A minibinder against 6-carboxy-5,6,7,8-tetrahydropterin synthase

A lone tryptophan marks one end of the binding site on this bacterial 6-carboxy-5,6,7,8-tetrahydropterin synthase, where a helix lies beside an exposed strand edge. All structures and outcomes described here are computed from models of the interface, and none is measured.

Target sequence: MNLQASYTFDAAHRIRGHAGKCAYLHGHTYHLELTVTAEALDGLGMVMDFDDLREVVRKAVLDRWDHATLLAADDPLAPAIVAVQGDAPDRVVRLEGNPTAELLTREAWNAIERALPAHVDLERVAVRETPMCGASLTRTPA

Starting binder, 82 residues: GLELEGWRYVDDDDDDEAVDAALESMHPMKITPGPDADAIFDEMLRRAPLFPDAEDIERMIEGARAAVRDGLPVRVRVRRRR

A model of the two together, with the target as the first chain:
Amino acid sequence: MNLQASYTFDAAHRIRGHAGKCAYLHGHTYHLELTVTAEALDGLGMVMDFDDLREVVRKAVLDRWDHATLLAADDPLAPAIVAVQGDAPDRVVRLEGNPTAELLTREAWNAIERALPAHVDLERVAVRETPMCGASLTRTPA
Amino acid sequence: GLELEGWRYVDDDDDDEAVDAALESMHPMKITPGPDADAIFDEMLRRAPLFPDAEDIERMIEGARAAVRDGLPVRVRVRRRR
Repeated sequence: MNLQASYTFDAAHRIRGHAGKCAYLHGHTYHLELTVTAEALDGLGMVMDFDDLREVVRKAVLDRWDHATLLAADDPLAPAIVAVQGDAPDRVVRLEGNPTAELLTREAWNAIERALPAHVDLERVAVRETPMCGASLTRTPA
Repeated sequence: GLELEGWRYVDDDDDDEAVDAALESMHPMKITPGPDADAIFDEMLRRAPLFPDAEDIERMIEGARAAVRDGLPVRVRVRRRR
């Protein structure tokens, strides 16, 4: 039995070292999609409560990334933004590499998996930059 | 285990024979970490200019390469909307 949920967050980012428009700071409404499973349903017949799942995702991912600027940790734009915007360091998120859909998907997977209840298994996470493109990370059989 | 997929729909109409040929040449395959992976991604990069949105496809290919270098098997998928 699978439970599927979808969320959005608005963030800016750039991809350093690329020749095109993605090298300039720009924004997306990202879509975060996930699938969770459990071996047994709970006492109310659910994998888990949707409100509880929303809270897990909110704390693990959305609070950090929504209305934030996502940058590679060594991007010189990060200190420039902080200098102009003031003392809100959590609104600039520094990641271990270019903030591609692939990296964001991996980061979201790791954060959500750590935060899920022990009886709930993470099956799939996807991050869409637009309706036309994105990345997903899926559990495969051993 | 985990598998990462990077995907993109091409923004075209259904009658574009050049895009059809490019899609056939980019048949999706699973790319596993190892010494052959970079050559596979380099070949995909040579084919990306066949698409009208080549820059976006090149970016997706480089994102997938990074994931393979980090030890994840990946799949790169380019397809038409249906």

The binder's first strand pairs with the target's edge from M132 to T140 through backbone hydrogen bonds. Its third helix reaches the target's H18 loop and the helix bearing E102 and R106. Each variant is made from the incumbent, the best design so far, and its mutations are discarded unless it takes over.

With E to Q at position 58, predicted affinity stays about where it was. This third-helix glutamate only grazes target H18, and glutamine makes no lasting contact, so the charge seems to contribute little.

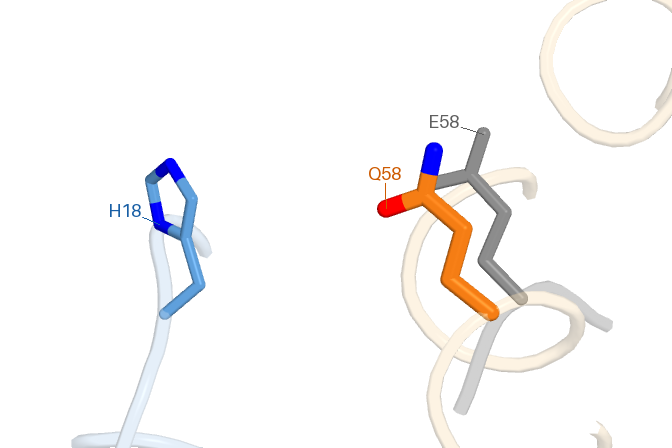
E to Q at position 58 beside target H18, with the old side chain gray, the new one orange and target residues blue. Each close-up shows one of several predicted models, with close polar atoms joined by dashes; the text goes by what most predictions agree on, which may be fewer bonds.

If L to D at position 2 and R to H at position 59 are made, binding is probably compromised. Binder L2 rests against target W109, L137 and R139, and binder R59 against target I15, H18 and C22. The variant cannot be placed reliably. A carboxylate on a greasy patch is a plausible cause, though neither mutation is isolated.

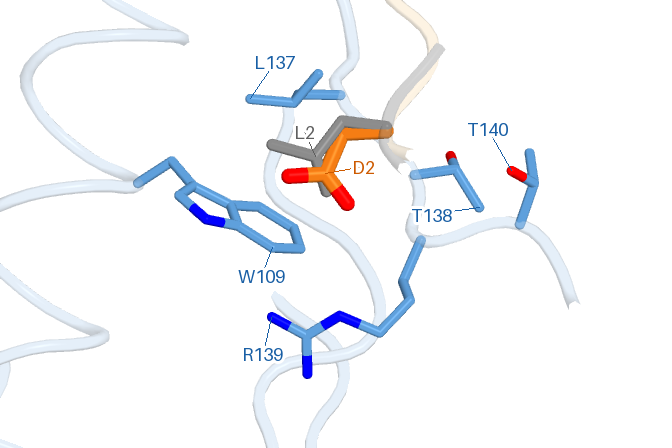
L to D at position 2, with target W109, L137 and R139.

The mutant with E to L at position 3, G to L at 6, R to E at 59 and A to L at 64 looks like a step backward in the prediction. Its binding mode is uncertain. The changes span the paired strand, the loop contact and two small residues near target E102, so the blame cannot be assigned.

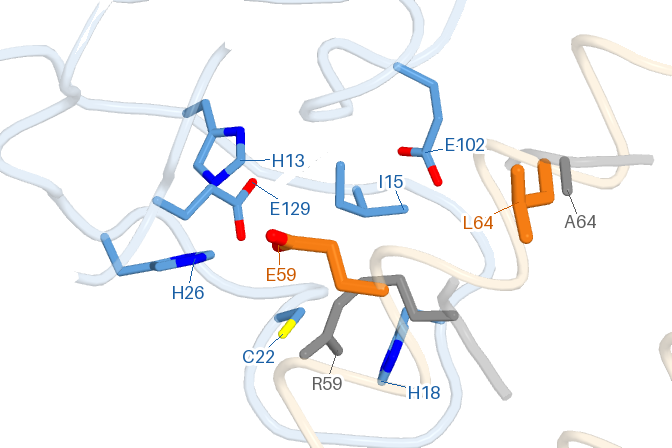
R to E at position 59 and A to L at 64, with target I15, H18, C22 and E102.

Here L to R at position 4 lowers predicted binding. The strand leucine sits among target E102, R106 and L137, whereas the arginine variant finds no convincing fit. A long cation probably suits this sheltered space beside the target's own arginine poorly.

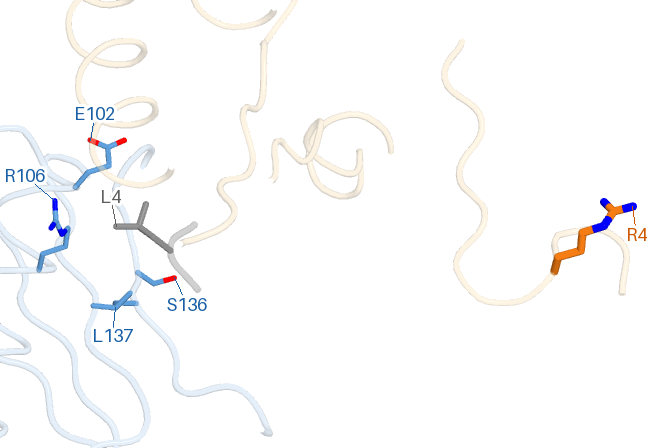
L to R at position 4, laid onto the earlier design's pose, with target E102, R106 and L137.

When G to M at position 6 is introduced into the incumbent, modelled binding improves. Glycine hardly reaches target E102, while methionine lies against it, plausibly filling a gap beside the strand. Binder W7 trades target M132 for S136, and binder L4 and D70 lose packing against target R106. This variant becomes the incumbent.

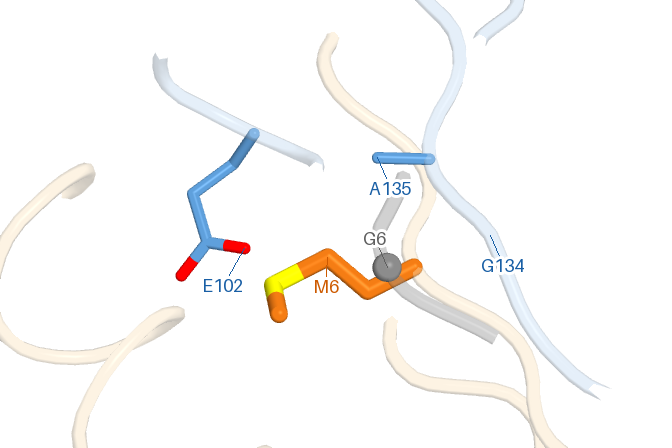
G to M at position 6, with target E102, G134 and A135.

If G to N at position 63 and L to D at position 72 are engineered in, the target is expected to find the binder a far looser partner. Binder G63 skims target E102 from the helix, and binder L72 covers target L137 from a loop. No dependable complex emerges, perhaps because a charge now faces that hydrophobic residue.

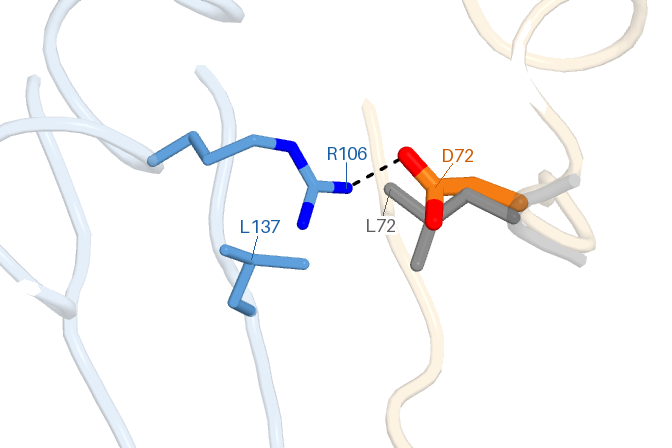
L to D at position 72, with target R106 and L137.

With G to Y at position 63, computed affinity falls. Tyrosine gains contact with target E102, but binder L4 loses its own, binder D70 loses its salt bridge to target R106, and binder L72 leaves target L137. The ring appears to push its neighbors off the surface.

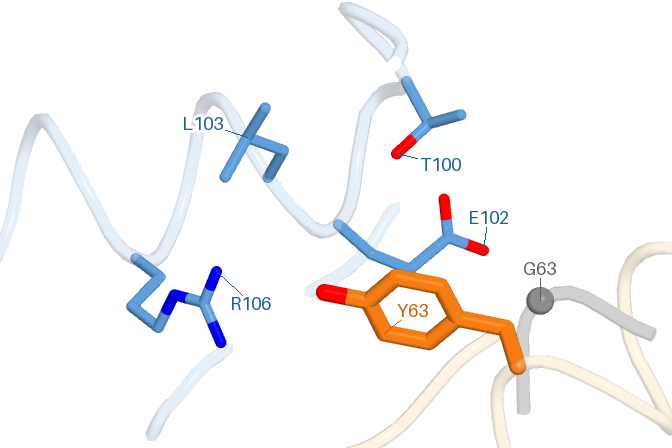
G to Y at position 63, with target T100, E102, L103 and R106.

If M to A at position 6, R to Y at 8, D to E at 53 and A to L at 67 are made, binding is predicted to improve greatly. Binder positions 6 and 8 keep their contacts with target E102 and C133 respectively, and loop position 53 stays clear of the target. Where binder A67 only brushed target R106, leucine lies against both E102 and R106, probably covering their aliphatic stems.

Elsewhere, binder A64 gains a backbone hydrogen bond to target E102, and binder E62 and D70 settle against target H18 and R106. Binder L4 and R59 lose packing with target L137 and H18. The new leucine is an attractive explanation, but the credit belongs to the set, and all four mutations are carried forward.

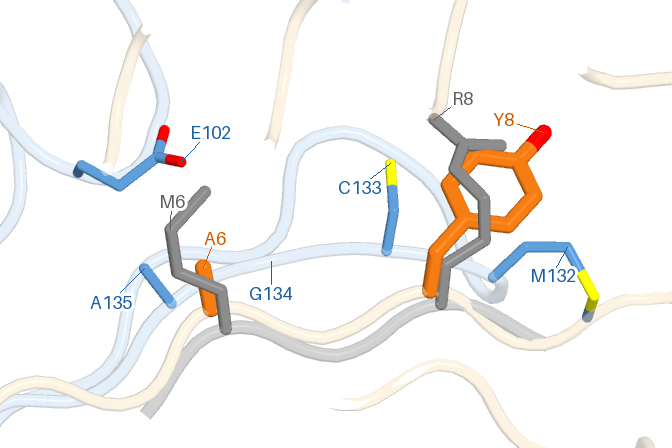
M to A at position 6 and R to Y at 8, with target E102 and C133.

The mutant with D to R at position 20 is predicted to be a step backward. Neither residue makes steady contact with the target from this first-helix position, so the contacts do not explain the loss.

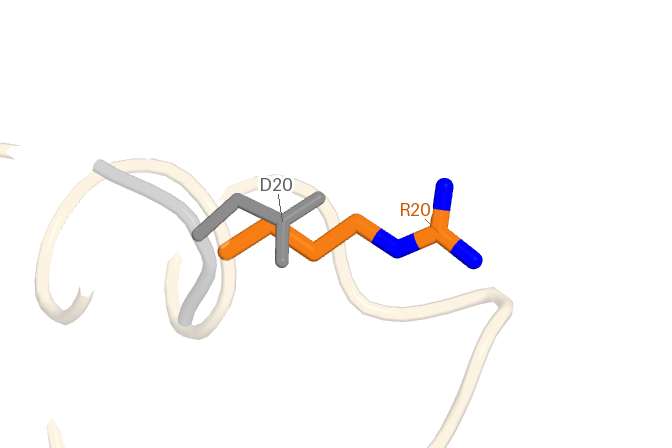
D to R at position 20, with no target residue near enough to draw.

Here L to Y at position 2, W to L at 7, Y to M at 9 and E to S at 58 lower predicted binding sharply. The model cannot settle on a complex. In the incumbent, W7 spreads over target R128 and M132 to G134, and binder Y9 lies on target M132. Losing these broad rings may be costly, as may extra bulk beside target W109.

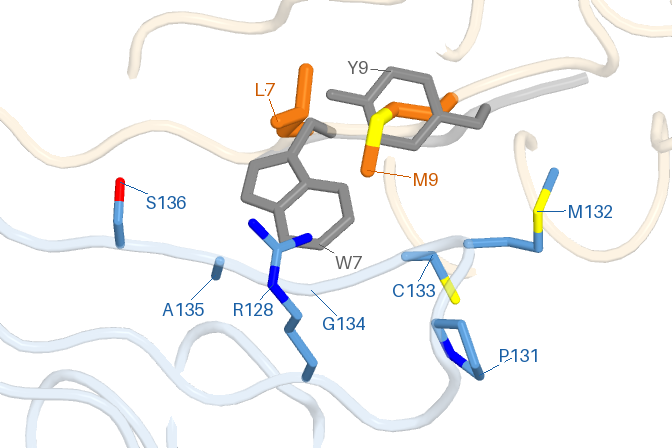
W to L at position 7 and Y to M at 9, with target R128, M132, C133 and G134.

When Y to M at position 8 and R to W at position 81 are introduced, modelled binding weakens. The strand residue still meets target C133 and the loop residue still meets target M132, so the contacts leave the decline unexplained.

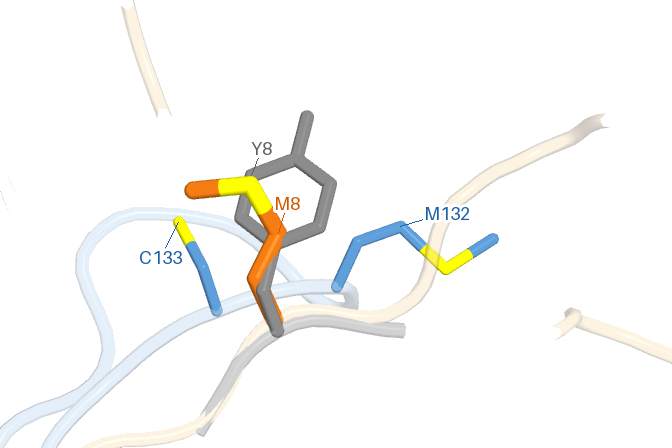
Y to M at position 8, with target M132 and C133.

If K to R at position 30 is engineered in, the target is expected to find an essentially unchanged partner. The swap conserves charge in a binder loop that makes no steady target contact either way. The incumbent stands.

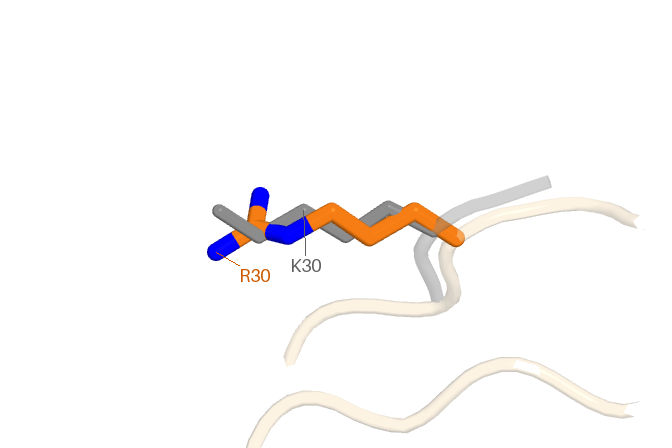
K to R at position 30, with no target residue within drawing range.

With E to H at position 58 and R to S at position 59, predicted affinity rises. Histidine nestles against target H18, which glutamate only grazed. Serine gives up arginine's packing with target I15 and C22 and its salt bridge to target E129, keeping only light contacts. Binder E55 gains packing with target G20, while binder E62 leaves target H18. Contact between the rings may outweigh the losses, or serine may let the helix seat better. Both mutations are kept.

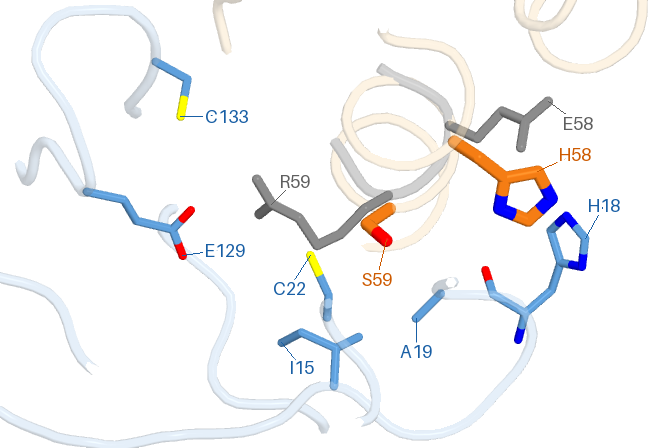
E to H at position 58 and R to S at 59, with target I15, H18, C22 and E129.

If Y to A at position 8, E to G at 55, H to A at 58 and L to Q at 67 are made, binding is probably compromised. The first three retain only glancing contact with target C133, G20 and H18 respectively. Glutamine hydrogen bonds to target R106 in place of leucine's packing. That bond apparently cannot repay the combined loss of surface.

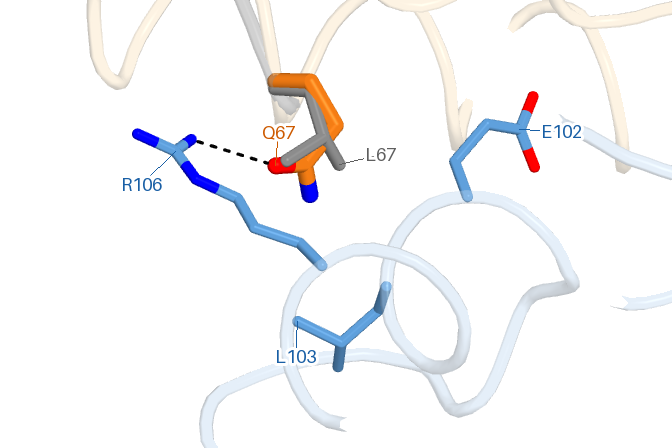
L to Q at position 67, with target E102, L103 and R106.

The mutant with G to E at position 1, E to I at 55, M to S at 60 and A to T at 64 looks like a large step backward in the model. It has no trustworthy placement. In the incumbent, G1 and A64 make backbone hydrogen bonds to target T140 and E102, binder E55 meets target G20, and binder M60 skims target E102. Disturbing any of these could contribute.

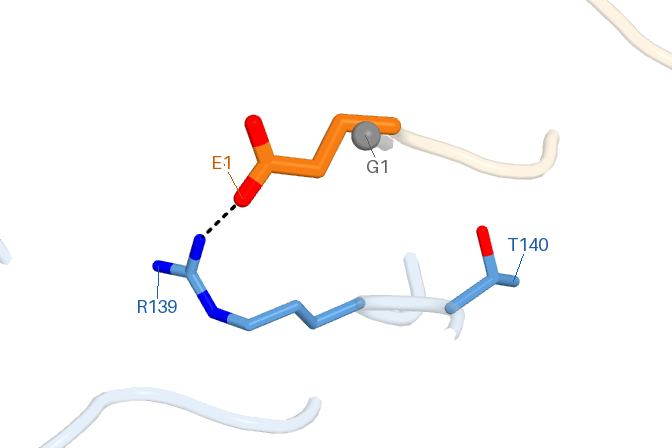
G to E at position 1, with target R139 and T140.

Here E to V at position 5 and L to V at position 67 lower computed binding greatly. Binder position 5 keeps its backbone bond to target S136, but the shorter V67 reaches target E102 and no longer R106. Binder W7 shifts from target A135 and S136 toward M132, and binder H58 leaves target H18. Lost reach at 67 is a reasonable suspect, although it is not tested alone.

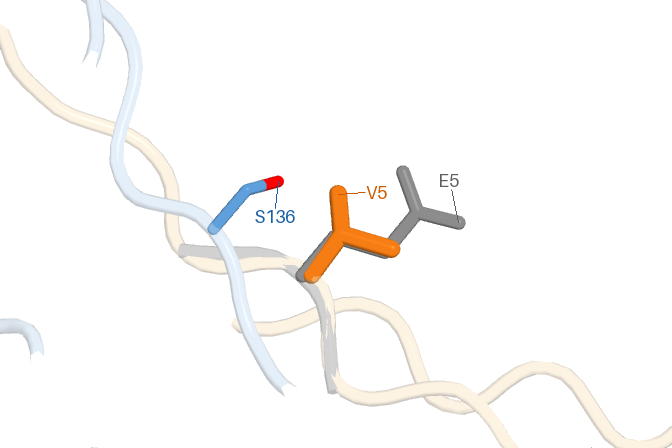
E to V at position 5, with target S136.

The best design is the variant that introduced H58 and S59, which also inherits A6, Y8, E53 and L67. It is predicted to bind far better than the start, with a confidently modelled interface.

Final sequence: GLELEAWYYVDDDDDDEAVDAALESMHPMKITPGPDADAIFDEMLRRAPLFPEAEDIHSMIEGARALVRDGLPVRVRVRRRR

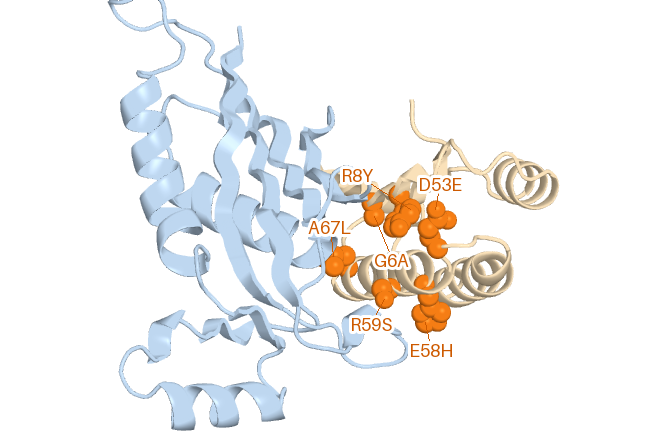
The whole final complex, with the target pale blue, the binder pale orange and side chains that differ from the start as orange spheres.

For this target, the predictions favor a binder strand paired through the backbone at positions 1, 3, 5, 7 and 9, with leucines at 2 and 4, a nonpolar side chain such as alanine at 6, and aromatic rings at 7 to 9. Against target E102 and R106 they favor small binder residues at 63 and 64, leucine at 67 and a salt-bridging aspartate at 70, with leucine at 72 covering target L137. At the target's H18 loop they favor histidine at 58 together with serine at 59. Many of these preferences rest on mutations made in groups. The predictions argue against charges at binder positions 2, 4 and 72, bulk at 63, and a shorter or polar side chain at 67.